A tyrosine on one of the target's helices is our landmark, with leucines nearby and a set of strands alongside. The target is the UPF0250 protein Thi970DRAFT_03327 from Chromatiaceae, and our binder is a nanobody. Every structure and outcome here is a prediction, with no experimental measurement behind it.

Here is the target: MTEAHGTVSVDPHASDAPESGETLLEFPSQFPIKAMGLAEQDIATLVLEILARHTDGVAPEQVRHRPSTNGKWLSVTVVFEAQSKAQLDAIYRELTAHEAIVYAL

And here is the starting nanobody, numbered sequentially rather than by an antibody scheme: QVQLVESGGGLVQAGGSLRLSCAASGSTLPIIAMGWYRQAPGKQRELVAAINFLGFITYADSVKGRFTLSRDNAKNTVYLQMNSLKPEDTAVYYCNVFLLEDYWGQGTQVTVSS

Structure prediction before any mutation:
């Protein structure tokens, strides 16, 4: 659901969640998701599995990898066609709940 | 092309406070995430705090309860309020903006003396 009007989202102490009630994106749109974790955890496969539960699938070629200088960490970015804010919310909730994902943006 | 203007770093005594600011301009696309990373000498760049377009905020465990990230959407600006600073917070702090790719500020030095 997309709504163009504001809420109490400008409160810096609690505002981070209220801003999520308003989206600046039109759907469908090409949307990049970035996640980071330990390289040994194969987080690219994990991110693809999560996306497959919420999309028509994402090809491995849509995944960009950026290992850290020492190779311990891996940042993956997946660009896919997002269909709605609700879809994105569900994907982010799953990513942030997974212990192998240090963060997702 | 996105341009980032950072400000607010400096030298401060342990226990003190600093506020970092980063304003983004030149983007014609919605910003997906904004935040701050830091890099101390000899260490890897690490996330400090970031907020995404859904309003999800992530903090590094080492700064939770001491640092507060906020965003002014009208100005495409993020602020990092850093309280109870410790010598281990000494680093170059980089603003980061994520659209289709990462964009980085020039970095601002924060030095916390014991």
């Amino acid at each position: 659901m997309t709504e163009a009007h504001g809420t109490v989202s400008v409160d810096p102490h609690a505002s981070d969640a209220p801003e999520s009630g308003e989206t600046l994106l039109e759907f469908p749109s090409q949307f990049p998701i970035k996640a980071m974790g330990l390289a040994e955890q194969d987080i690219a496969t994990l991110v693809l599995e999560i996306l497959a539960r919420h999309t028509d699938g994402v090809a491995p070629e849509q995944v960009r990898h950026r290992p850290s200088t020492n190779g311990k960490w891996l940042s993956v970015t997946v660009v896919f066609e997002a269909q709605s804010k609700a879809q994105l919310d569900a994907i982010y909730r799953e990513l942030t709940a997974h212990e192998a994902i240090v963060y997702a943006l | 092309q996105v341009q980032l203007v950072e400000s607010g770093g400096g030298l401060v005594q342990a226990g003190g406070s600093l506020r970092l600011s980063c304003a983004a301009s030149g983007s014609t696309l919605p910003i997906i995430a904004m935040g701050w990373y830091r890099q101390a000498p000899g260490k890897q760049r690490e996330l400090v705090a970031a907020i995404n377009f859904l309003g999800f905020i992530t903090y590094a465990d080492s700064v939770k309860g001491r640092f507060t990230l906020s965003r002014d959407n009208a100005k495409n600006t993020v602020y990092l309020q850093m309280n109870s600073l410790k010598p281990e917070d000494t680093a170059v702090y980089y603003c980061n903006v994520f659209l289709l790719e990462d964009y980085w500020g020039q970095g601002t030095q924060v030095t916390v003396s014991s």

## Design 1: I32→V, L54→I, I57→V

We begin with three conservative mutations. In CDR1, I32 lies against target F31 and P32. In CDR2, L54 meets target K85 and Y92, while I57 has no steady partner. The predicted verdict is improved binding, so all three stay.

V32 keeps the same neighbours, I54 trades target K85 for D89, and V57 grazes the target's N-terminal stretch. Binder N52 also settles against target Y92 and L105, hydrogen-bonding to the A104 backbone. We cannot divide the credit from this design alone.

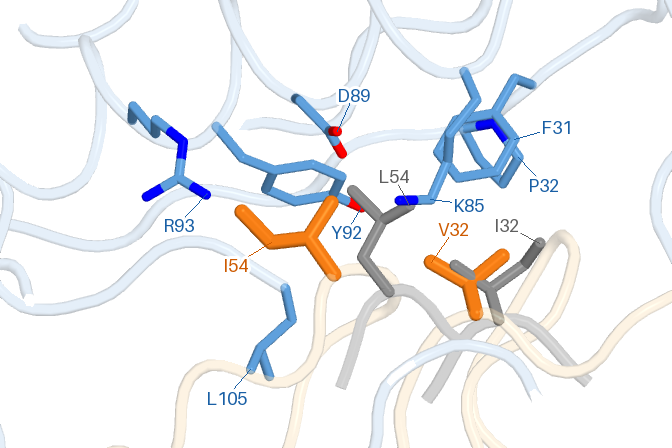
L54→I and I32→V near target F31, P32, D89 and Y92, with old side chains gray, new ones orange and target residues blue. Throughout, dashed lines are the polar contacts of just the one model drawn; only those that persist from model to model count as bonds in the text.

## Design 2: I54→L, F56→R, T58→I

In CDR2, I54 now touches target D89 and Y92, F56 touches T96, and T58 touches Y103. This variant's modelled grip is far looser than before.

R56 hydrogen-bonds to the target's A104 backbone, I58 adds L105, and L54 returns to K85. The pose shifts, and binder N52 loses its own bond to A104. Perhaps arginine displaces it, though any of the mutations could contribute.

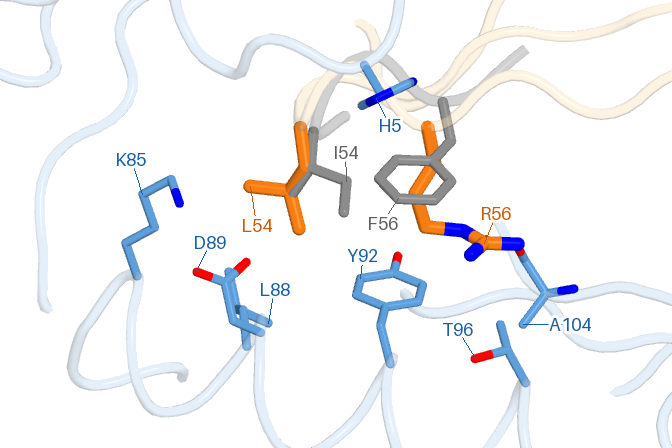
I54→L and F56→R beside target K85, Y92, T96 and A104.

## Design 3: L100→F

Over in CDR3, L100 rests on target P32. Per the model, L100→F probably enhances recognition, and we carry it forward.

The ring reaches target Q30 and V79 as well as P32, and in the adjusted pose binder F98 picks up target I33. A broader, flatter side chain seems to cover these strands better.

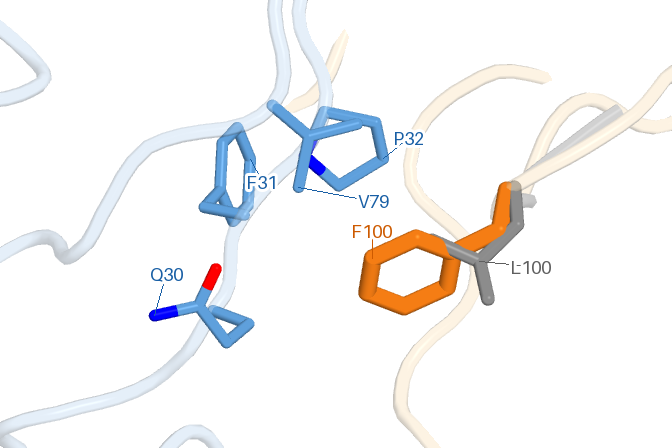
L100→F with target Q30, P32 and V79.

## Design 4: A50→L

The small A50 in CDR2 sits against target L105. A50→L, applied to this binder, is predicted to yield a much looser one.

Leucine finds no additional partner, the pose moves, and binder F98 loses target I33. Alanine probably fills the available room already.

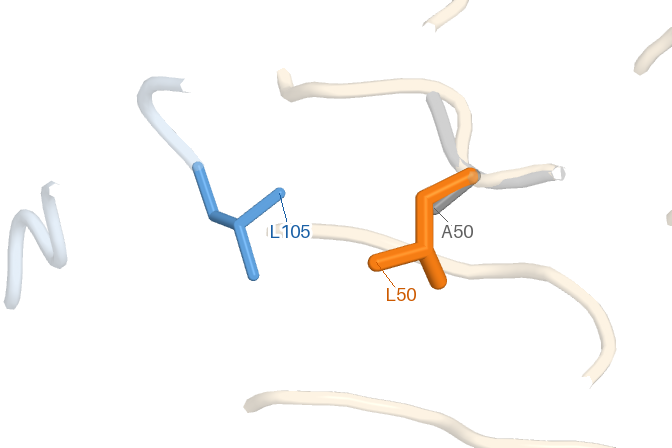
A50→L at target L105, with the old binder laid onto the new pose.

## Design 5: N52→W

Recall that N52, in CDR2, touches target Y92 and L105 and bonds to the A104 backbone. The computed verdict on N52→W is sharply reduced binding.

No reliable pose emerges, so we have no contacts to read. Plausibly, the bulky indole cannot reproduce the small amide's fit.

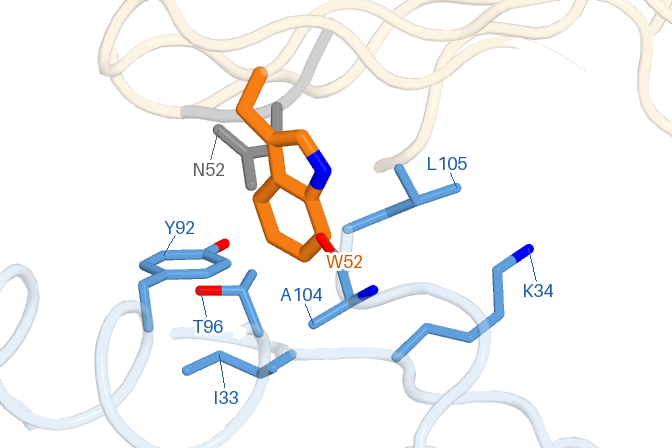
N52→W, laid onto the earlier pose, near target Y92, A104 and L105.

## Design 6: F100→W

Back in CDR3, F100 covers target Q30, P32 and V79. The F100→W variant's expected grip is looser than that of the best design so far.

Tryptophan touches the same residues, but the binder shifts and its F98 leaves target I33. The extra bulk apparently buys nothing and disturbs a neighbour.

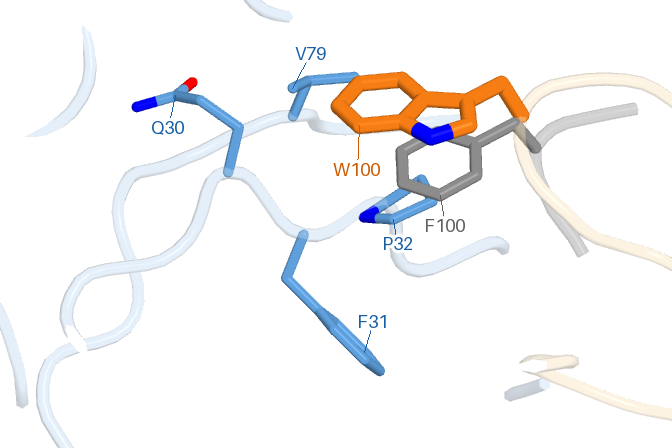
F100→W against target Q30, P32 and V79.

## Design 7: N52→D

Now we keep the shape of N52, beside target Y92, A104 and L105, and give it a charge. Per the model, N52→D probably impairs recognition severely.

D52 retains Y92 but loses L105 and the A104 bond. As the pose shifts, binder Y37 bonds to target Y103, while binder V32 leaves target P32. Aspartate's side chain cannot donate a hydrogen bond, and burying its charge is costly. Either could explain the result.

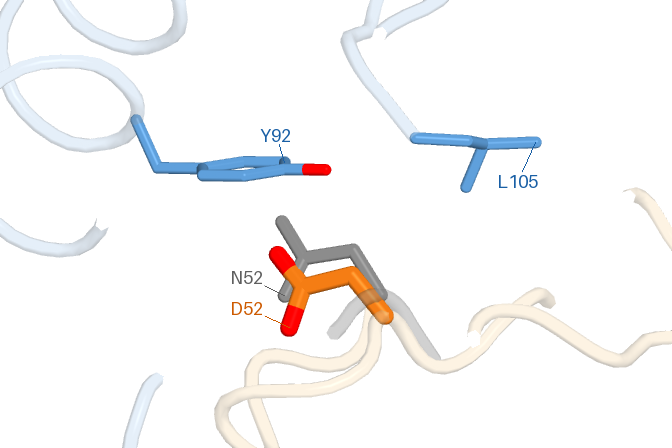
N52→D near target Y92 and L105, with the old binder laid onto the new pose.

## Design 8: I54→L

Here we restore the original leucine alone, where I54 meets target D89 and Y92. In the prediction, I54→L yields a far looser binder.

L54 holds only Y92, and the pose moves. Binder N52 and F53 both lose that tyrosine, and binder F56 swaps target T96 for P12. This isolates position 54, and suggests that isoleucine's branching near the backbone helps seat the whole loop.

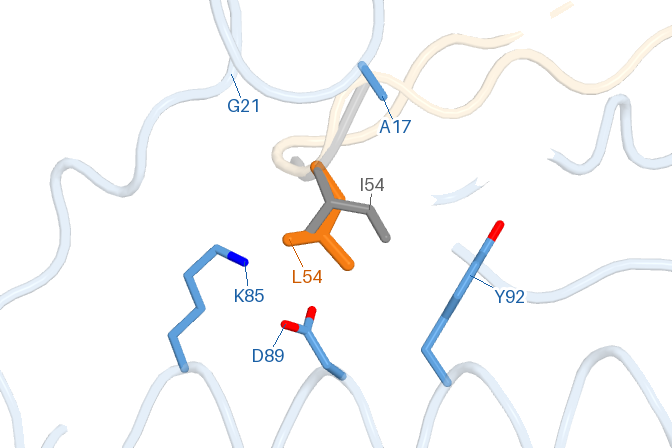
I54→L near target D89 and Y92, with the old binder laid onto the new pose.

## Design 9: A33→L, I54→Y, F100→S

Each CDR gets a mutation. A33 touches target L105, I54 meets the helix at D89 and Y92, and F100 covers the patch around P32. The predicted verdict is greatly reduced binding.

The nanobody docks differently. L33 still meets target L105, Y54 touches L88 and Y92 and bonds to D89, and S100 makes only a backbone bond to R64. Crowding and the lost ring are both plausible causes.

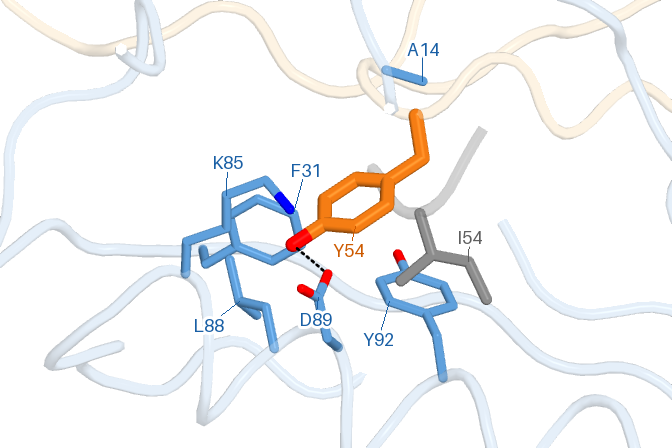
I54→Y near target L88, D89 and Y92, with the old binder laid onto the new pose.

## Design 10: F56→M

In CDR2, F56 leans on target T96. The F56→M variant's modelled grip is tighter than before, making it the best design so far.

Methionine keeps T96 and adds target V10 and P12. With a shift in pose, framework D61 bonds to target S9 and framework N73 meets target S20. The flexible side chain may let the target's N-terminal stretch lie closer.

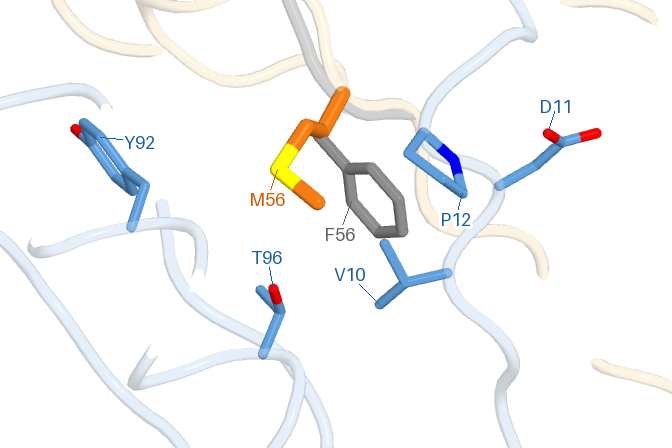
F56→M among target V10, P12 and T96, with the old binder laid onto the new pose.

## Design 11: I54→Y, G55→T, F98→E

I54 sits on target D89 and Y92, G55 brushes S15 and A17, and CDR3's F98 spans P32, I33, K34 and L105. Per the model, these mutations probably impair recognition badly.

The binder cannot be placed with confidence. Putting a charge on F98's largely nonpolar patch is one suspect, and enlarging the CDR2 residues is another.

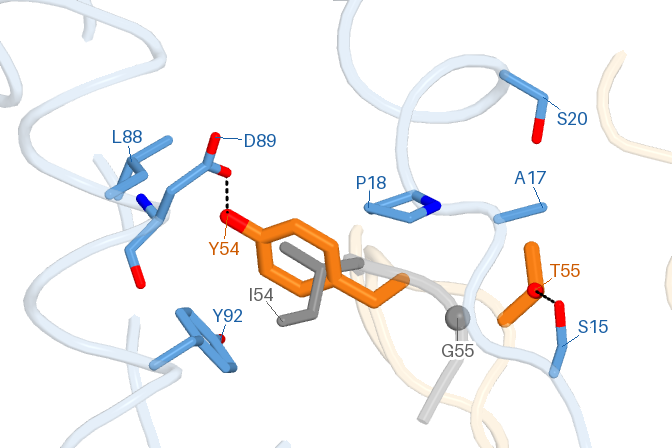
I54→Y and G55→T with target S15, A17, D89 and Y92.

## Design 12: F53→L

F53, in CDR2, nestles among target G21, E22, L25, F31, L88 and Y92, with a backbone bond to S20. F53→L is expected to yield a much looser binder.

Leucine reaches only L25 and F31. Binder N52 also loses target Y92 and A104, and binder I54 loses D89. Being hydrophobic seems insufficient here: the ring probably fills the pocket and steadies its neighbours.

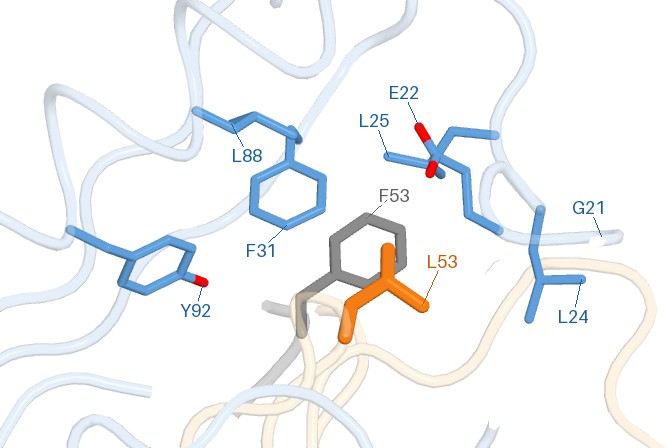
F53→L among target L25, F31, L88 and Y92.

## Design 13: F53→H, T58→S, D102→Y

F53 occupies that same pocket, T58 touches target V8, V10 and Y103, and CDR3's D102 forms a salt bridge with target K34. The computed verdict is far weaker binding.

There is no dependable pose. A more polar ring, a missing methyl group and a lost charge pair could each contribute.

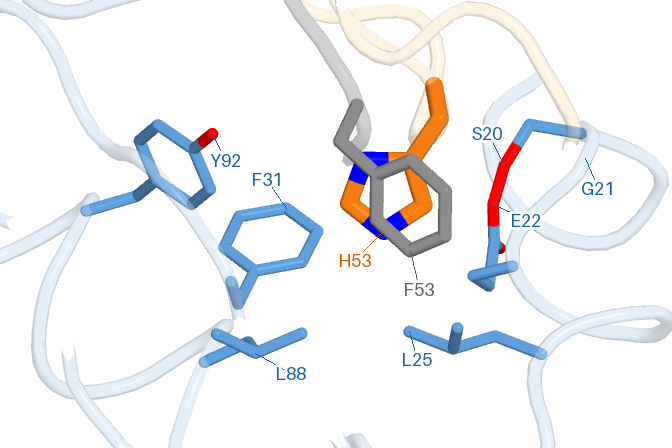
F53→H, laid onto the earlier pose, near target L25, F31, L88 and Y92.

## Design 14: N52→L, G55→A, F100→N

N52 supplies the bond to target A104, G55 skims S15 and A17, and F100 lies over Q30, P32 and V79. This variant's predicted grip is much looser than before.

Again the placement is uncertain. We can only suspect the cost of removing a hydrogen-bonding amide and an aromatic ring together.

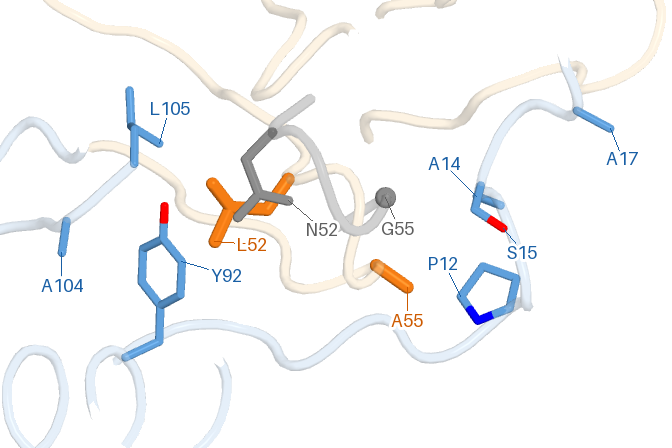
N52→L and G55→A with target S15, A17, Y92 and A104.

## Design 15: N52→I, F53→L, G55→H

These mutations all fall in CDR2, where N52 bonds to target A104, F53 fills the pocket beside Y92, and G55 passes S15 and A17. Per the model, recognition probably suffers greatly.

No trustworthy pose shows us why, although F53→L was already damaging alone.

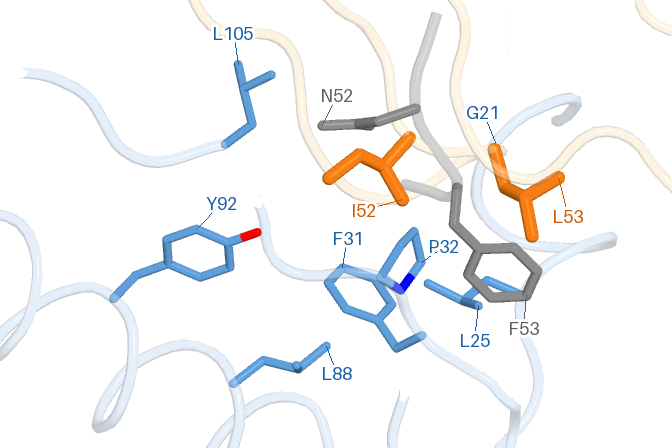
F53→L and N52→I near target L25, F31, Y92 and L105.

## Design 16: G55→N

What about G55 by itself, with its faint contact to target S15 and A17? G55→N yields a binder predicted to be about equivalent to the best design so far, so glycine stays.

Asparagine finds no lasting partner. Binder F53 loses target G21 and binder N73 loses S20, apparently at little cost.

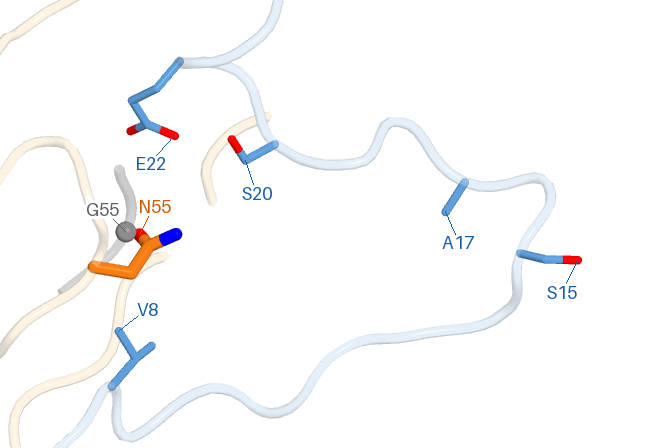
G55→N near target S15, A17 and S20.

## What this target wants

The best overall is design 10, carrying I32→V, L54→I, F56→M, I57→V and L100→F. It has a confidently modelled interface and is predicted to bind far better than the start.

Here is its sequence: QVQLVESGGGLVQAGGSLRLSCAASGSTLPIVAMGWYRQAPGKQRELVAAINFIGMVTYADSVKGRFTLSRDNAKNTVYLQMNSLKPEDTAVYYCNVFLFEDYWGQGTQVTVSS

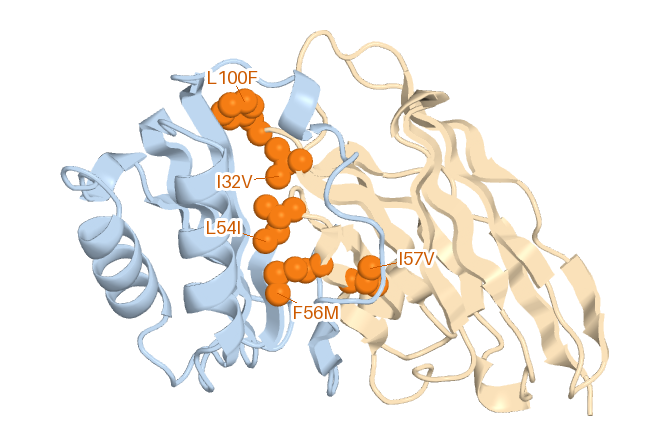
The whole final complex, with the target pale blue, the binder pale orange and side chains that differ from the start as orange spheres.

So we return to our tyrosine, target Y92. Around it, the predictions favor a closely fitted CDR2: asparagine at 52 to bond with the target's A104 backbone, phenylalanine at 53 to fill the pocket, and isoleucine at 54 against the helix. They prefer flexible methionine at 56, next to the target's N-terminal stretch, where binder V57, Y59 and D61 pair backbone to backbone with D11, S9 and T7.

On the strands around target P32, the favored design lays phenylalanines at 98 and 100, with position 100 preferring that ring to leucine or tryptophan. Binder E101 and D102 form salt bridges with target R64 and K34, though neither is tested alone.

Position 55 tolerates asparagine, but the predictions discourage extra bulk at 50, a large ring or negative charge at 52, and leucine at 53 or 54. At this site, they reward matching shape over simply adding hydrophobic surface.